M38 of the target, an RcnB family protein, lies in a loop and offers a binder both a flexible hydrophobic side chain and a backbone available for hydrogen bonding.

Hmm, that residue is best located against the sequences themselves.

Target: MGPHRPGSGRPPGFRPIRGPRWRYPRGYRYRRWTIGLMLPSLFLTPGYYYEDYWRMGLEGPPWGYRWVRYGPDLLLVDTRTGRIDDAIYGAFY

Starting minibinder, 79 residues: GEPVLSRDEVEALLLEDLRRIAFLRRQGSVDVPAQLEIFVEVFAAAGGLSEEEVEEIMERKFREYPRFAALRREWERSR

In silico complex, binder last:
């Protein structure tokens, strides 16, 4: 895992970001994605990856993982399996 | 409006996600029935299908692919 503990909430030094407008795909609504769930593969595309994680005080994802944005939340996802290993809720306002 | 995924795309992507669950299940790190319910909800919404229709697609994949036997067993047990 990266430098913060999965499920511990915001890591030390984390700063939420006023993000650009984010729109759910048609037919979707906010859902709280919890650690241990698998994110459906349709969200494992570059359009959902958040690459500016350093602006929030986050370190880069471990090899094979990506930070994935879902609405207000930021998810640490294993891109091979879709498994959510960490979640930072309210990372974007 | 129009669905995000065609029925063929639902079938292809659901199959891929079932392969991923099957892989993770071998490592004991996923609640299979709960995850399959989520996939049914998500793919129904994305495909403009009923949840029953997506369940039928998923169950057909269970019959077509022996590698999903354990997923099928857990799904049936949870019903």
């Amino acid at each position: 895992m990266g430098p913060h503990r999965p499920g511990s909430g915001r890591p030390p030094g984390f700063r939420p970001i006023r993000g650009p407008r984010w729109r759910y795909p048609r037919g979707y609504r906010y859902r709280r994605w919890t650690i241990g769930l698998m994110l459906p593969s349709l969200f494992l595309t570059p359009g959902y990856y958040y690459e500016d994680y350093w602006r929030m005080g986050l370190e880069g994802p471990p090899w094979g993982y990506r930070w994935v944005r879902y609405g207000p939340d930021l998810l640490l996802v294993d891109t091979r399996t879709g498994r959510i290993d960490d979640a930072i809720y309210g990372a974007f306002y | 409006g129009e669905p995000v995924l065609s029925r063929d795309e639902v079938e292809a992507l659901l199959l891929e996600d079932l392969r991923r669950i099957a892989f993770l299940r071998r490592q004991g790190s996923v609640d299979v029935p709960a995850q399959l319910e989520i996939f049914v909800e998500v793919f129904a919404a994305a495909g403009g299908l009923s949840e029953e229709e997506v369940e039928e697609i998923m169950e057909r994949k269970f019959r077509e692919y022996p590698r999903f036997a354990a997923l099928r067993r857990e799904w049936e047990r949870s019903r």

Two binder helices cover the site, and each mutant is made from and compared with the template, the best design so far. All structures and outcomes described here are computed, not measured.

## I21→L

This change in binder helix 1 is predicted to improve binding. Both isoleucine and leucine rest against target M38, so the contacts alone do not explain the gain; leucine may fit the methionine better or favor the helix. L21 enters the template.

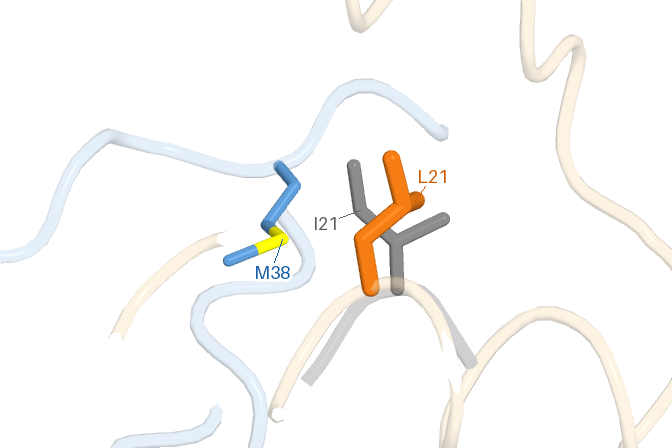
I21→L beside target M38, with the old side chain gray, the new one orange and target residues blue. These views use one predicted model apiece and draw its polar contacts as dashes; only those that persist from model to model count as bonds in the text.

## I38→Y

Tyrosine at this helix 2 position is computed to be strongly unfavorable. Binder I38 sits against target R31, W33 and L37, whereas the mutant cannot be placed reliably on the target. The ring is perhaps too large for that space, and I38 stays.

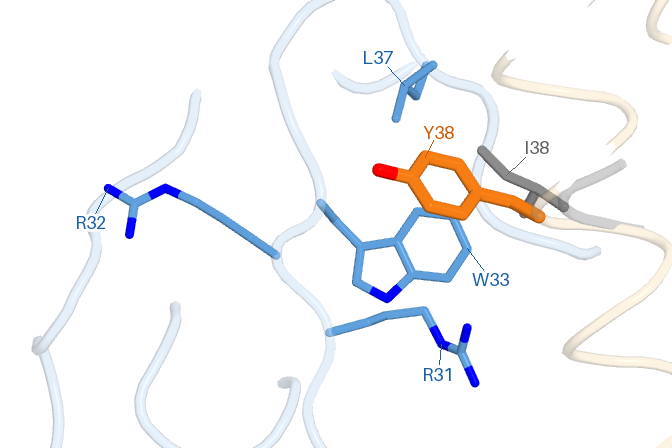
I38→Y with target R31, R32, W33 and L37.

## L21→S

L21→S is predicted to impair binding. Serine still touches target M38, and binder V4 gains a contact with target R26, but a small polar side chain probably covers the methionine less well. The template keeps leucine.

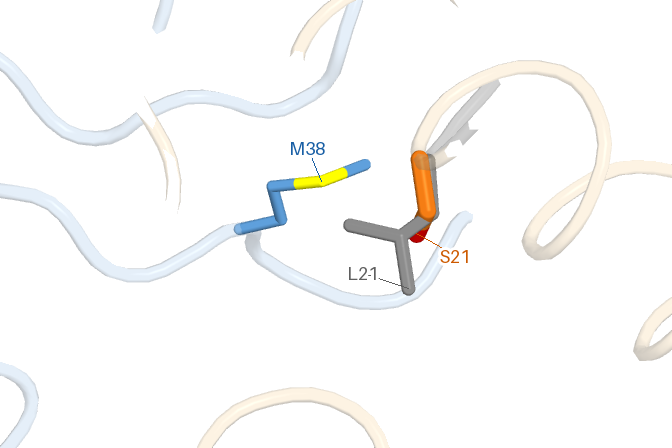
L21→S next to target M38.

## R20→N + Q35→N

Together, these changes are computed to be strongly favorable. In helix 1, binder N20 retains the arginine's contacts with target M38 and T81. In helix 2, N35 keeps the glutamine's packing and backbone hydrogen bond with M38 and also reaches target L37. Nearby, binder V30 now meets L37, and binder D31 forms a backbone-to-backbone hydrogen bond with target G36.

The shorter side chains may let the binder settle closer to this loop, although neither change can be credited alone. Both are carried forward.

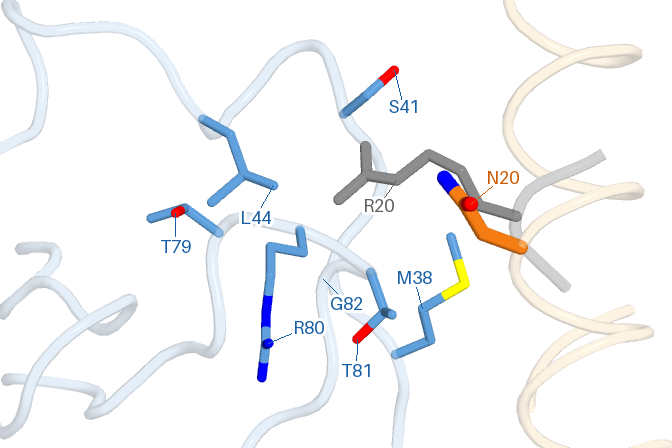
R20→N with target residues including M38, R80 and T81.

## N35→D

A large loss in binding is predicted for N35→D. Aspartate preserves the packing and backbone hydrogen bond with target M38 but loses target L37, and the contacts just gained by binder V30 and D31 disappear. Since size hardly changes, the likely cause is a negative charge against the loop or the loss of the amide's hydrogen bond donor. N35 is retained.

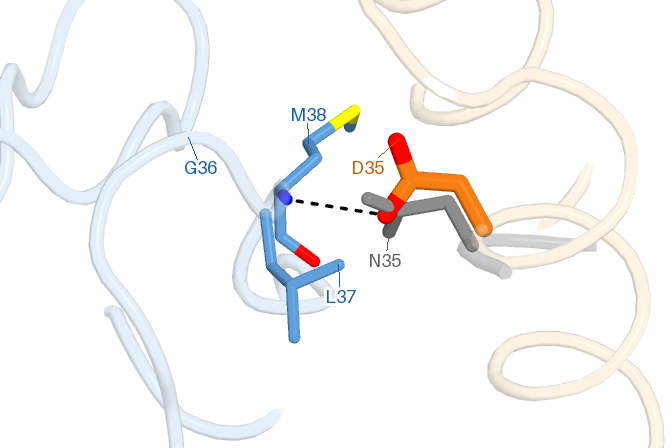
N35→D alongside target G36, L37 and M38.

## A45→W

Tryptophan here in helix 2 is computed to be neutral. Binder A45 contacts target G27 and Y28, while W45 spreads over P25, R26, Y28 and F43, and binder E41 gains a salt bridge to target R29. The wider contact brings no evident benefit, so alanine remains.

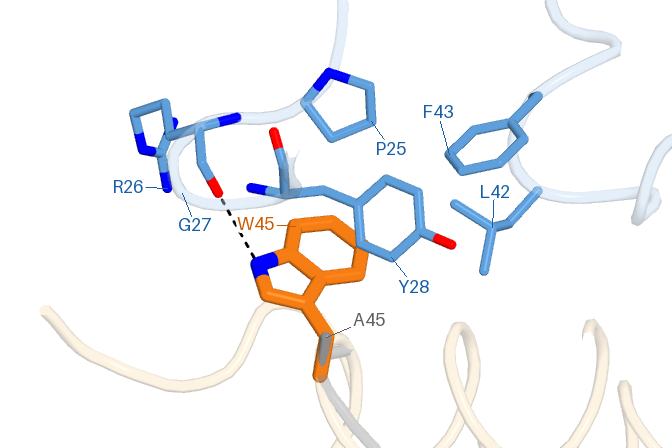
A45→W with target P25 through Y28, L42 and F43.

## F43→V

Predicted binding is essentially unchanged by F43→V in binder helix 2. Neither side chain holds a steady contact with the target in this comparison, which may explain the tolerance. Elsewhere, binder L13 and I38 gain packing on target L42 and P40, while binder D17 and A45 lose it on target S41 and Y28. The change is not kept.

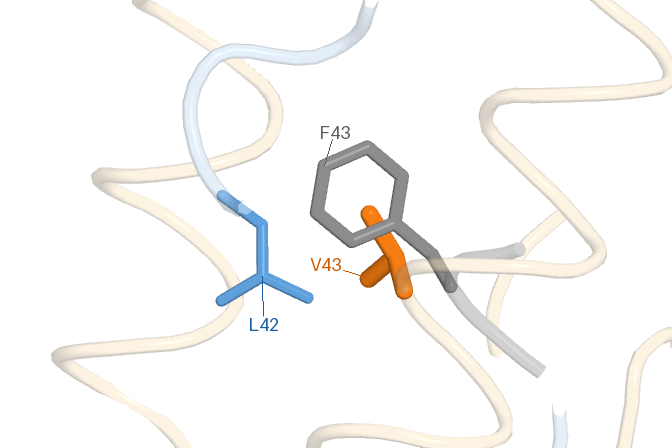
Binder F43→V near target L42.

## A46→L

This helix 2 change is computed to be favorable. Alanine only grazes target L42, but leucine lies against P25, Y28 and L42, apparently filling a hydrophobic patch beyond a methyl group's reach. Binder E2 also gains a backbone hydrogen bond to target R26, binder V4 meets P25, and binder E41 hydrogen bonds to Y28. L46 joins the template.

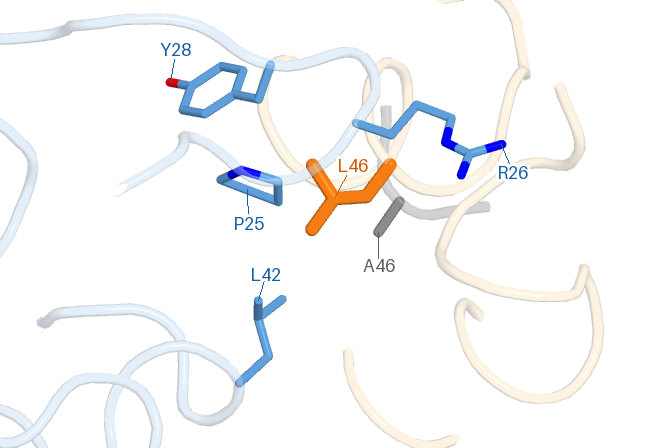
A46→L among target P25, R26, Y28 and L42.

## L46→F

Phenylalanine at the same position is predicted to impair binding. It keeps leucine's partners and adds target F43, yet binder V4 loses target P25, and binder E41 loses both its hydrogen bond and its packing with target Y28. The bulkier ring may disturb the neighboring fit. Leucine stays.

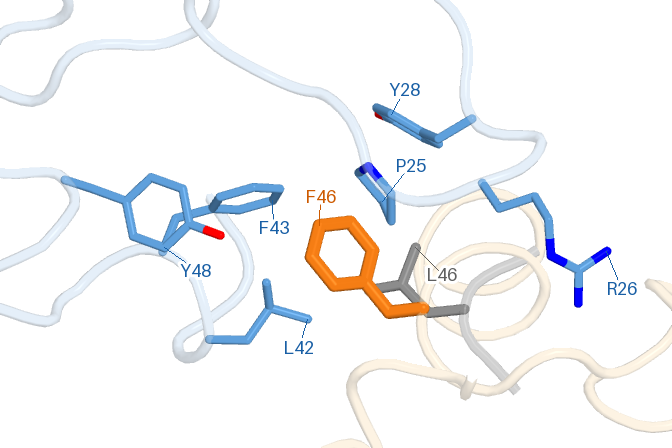
L46→F with target residues including P25, Y28, L42 and F43.

## V42→I

The computed effect of V42→I is negligible. In helix 2, valine contacts target Y28, P40 and F43; isoleucine keeps the aromatic partners but not P40. Binder V4 and A45 also lose target P25 and Y28, respectively. The similar branched side chain seems tolerated despite these shifts, and the template keeps valine.

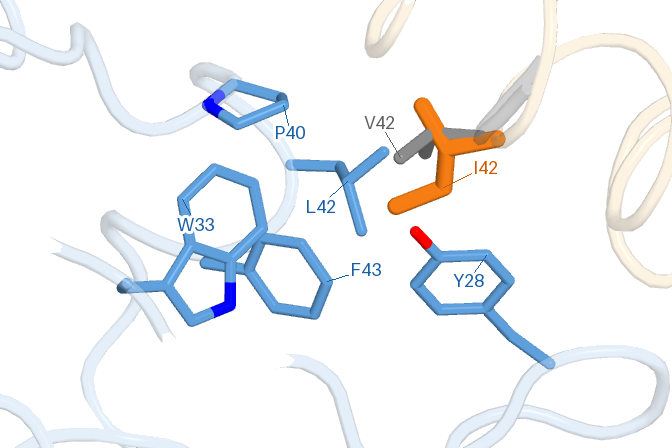
V42→I with target Y28, W33, P40, L42 and F43.

## E16→D

Shortening this helix 1 side chain leaves predicted binding about the same. Binder E16 only brushes target S41, and D16 has no lasting partner, so there is probably little to lose. E16 remains.

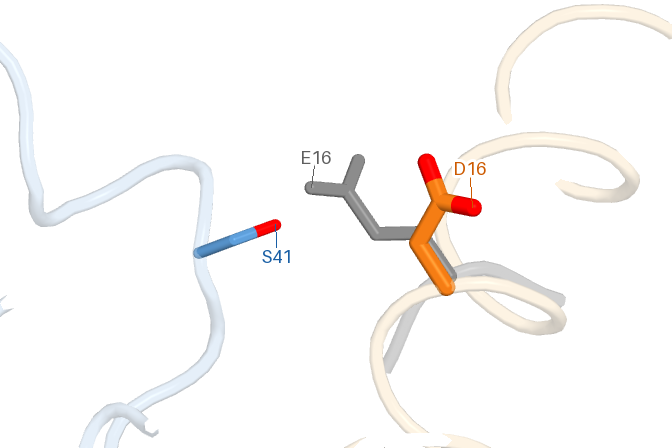
E16→D near target S41.

## L46→I

L46→I is computed to be neither favorable nor unfavorable. Isoleucine covers target P25, Y28 and L42 as leucine does, although binder V4 loses P25. The patch appears to accept either aliphatic shape at this size, and the template is unchanged.

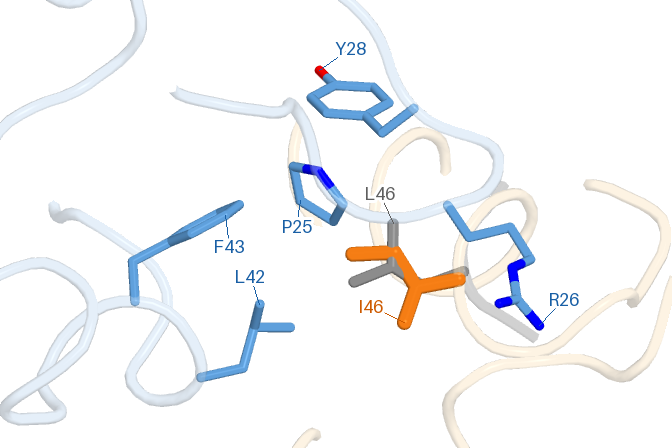
L46→I with target P25, R26, Y28, L42 and F43.

## E2→K

Reversing the charge in the binder's N-terminal loop has little predicted effect. Both residues hydrogen bond to target R26 through the backbone, which plausibly makes side-chain charge unimportant. Binder V4 again loses target P25, and E2 is kept.

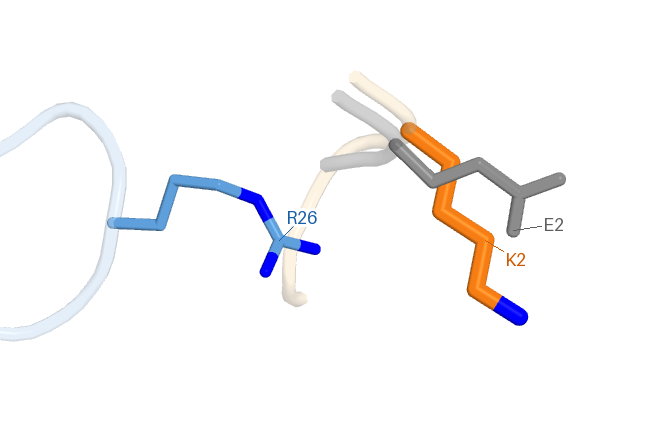
E2→K beside target R26.

## D17→V

This helix 1 change is predicted to impair binding severely. Binder D17 lies against target M38 and P40 and hydrogen bonds to both the backbone and side chain of S41. With valine, no dependable binding arrangement emerges. Its side chain cannot form those bonds, suggesting that aspartate anchors the helix. D17 stays.

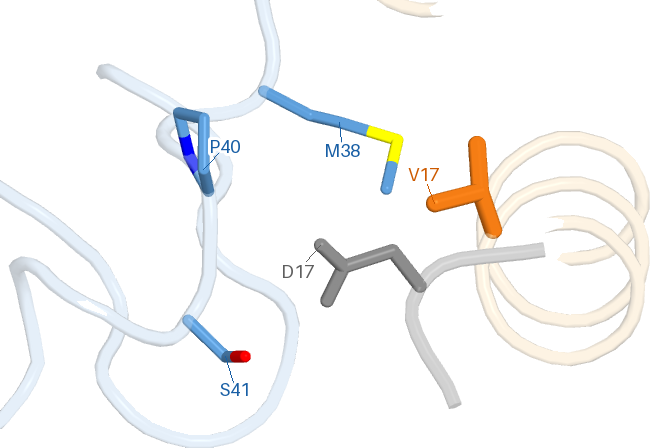
D17→V with target M38, P40 and S41.

## N35→E

Glutamate at binder position 35 is computed to be strongly unfavorable. The asparagine's packing on target L37 and M38 and its hydrogen bond to the M38 backbone vanish, with no steady replacement. Binder F39 and A45 also lose target P40 and Y28. Glutamine, of similar length, engages M38 in earlier designs, and both acids fare badly, so charge is the likelier problem. The template keeps N35.

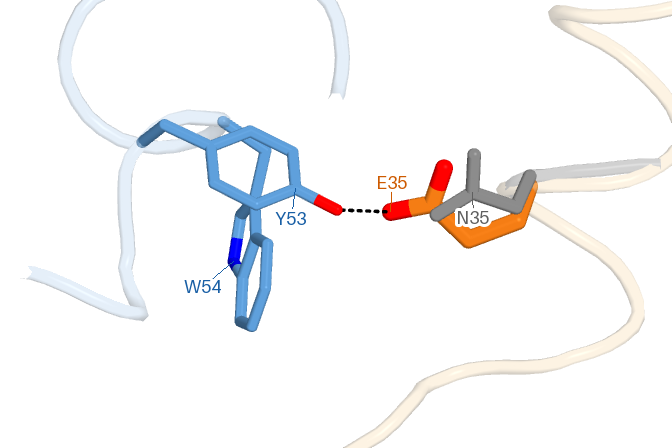
N35→E with target Y53 and W54, the old binder overlaid on the new pose.

## A45→Q

A45→Q is predicted to impair binding greatly. Alanine rests on target Y28, whereas glutamine merely skims R26 through R29. Binder E41 loses its hydrogen bond and packing with Y28 and its salt bridge to R29. Since tryptophan is tolerated, size alone is an unlikely cause; a flexible polar side chain may fail to sustain the nonpolar contact with Y28. Alanine is retained.

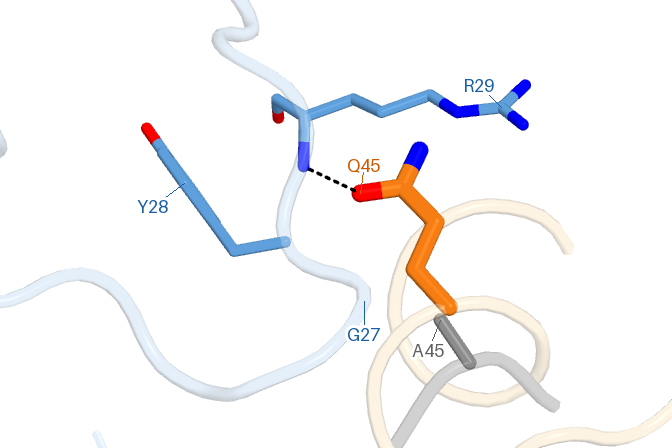
A45→Q with target G27, Y28 and R29.

## The resulting design

The best design carries R20→N + I21→L + Q35→N + A46→L. It is predicted to bind far better than the starting design, and its interface is modelled with confidence.

Final sequence: GEPVLSRDEVEALLLEDLRNLAFLRRQGSVDVPANLEIFVEVFAALGGLSEEEVEEIMERKFREYPRFAALRREWERSR

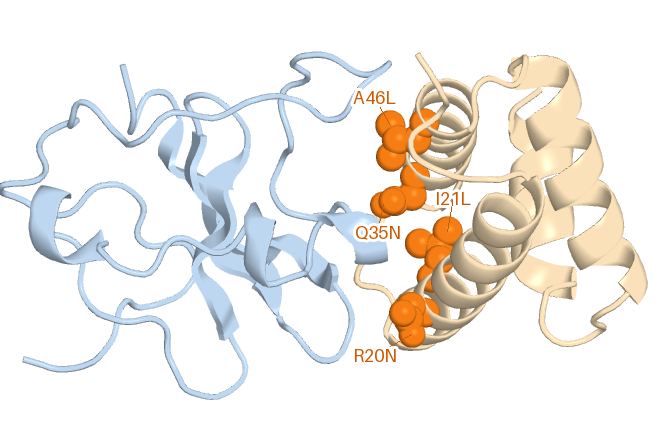
The whole final complex, with the target pale blue, the binder pale orange and side chains that differ from the start as orange spheres.

## What the predictions favor

Along the target loop from L37 to S41, the predictions favor precise polar contacts surrounded by hydrophobic packing. Binder position 17 suits an aspartate that hydrogen bonds to target S41. Position 35 suits a neutral amide at the M38 backbone, with N35 doing best in combination with N20. Leucine is preferred at binder position 21 against M38, and isoleucine serves at 38 against target W33 and L37.

Around target Y28, the predictions favor leucine or isoleucine at binder position 46, valine or isoleucine at 42, and a residue at 45 that maintains packing, for which alanine suffices. Binder L24, F39 and E41 also form part of the modelled interface but are untested, while positions 2, 16 and 43 tolerate the changes tried. The binder residues to avoid are valine at 17, serine at 21, acids at 35, tyrosine at 38, glutamine at 45 and phenylalanine at 46.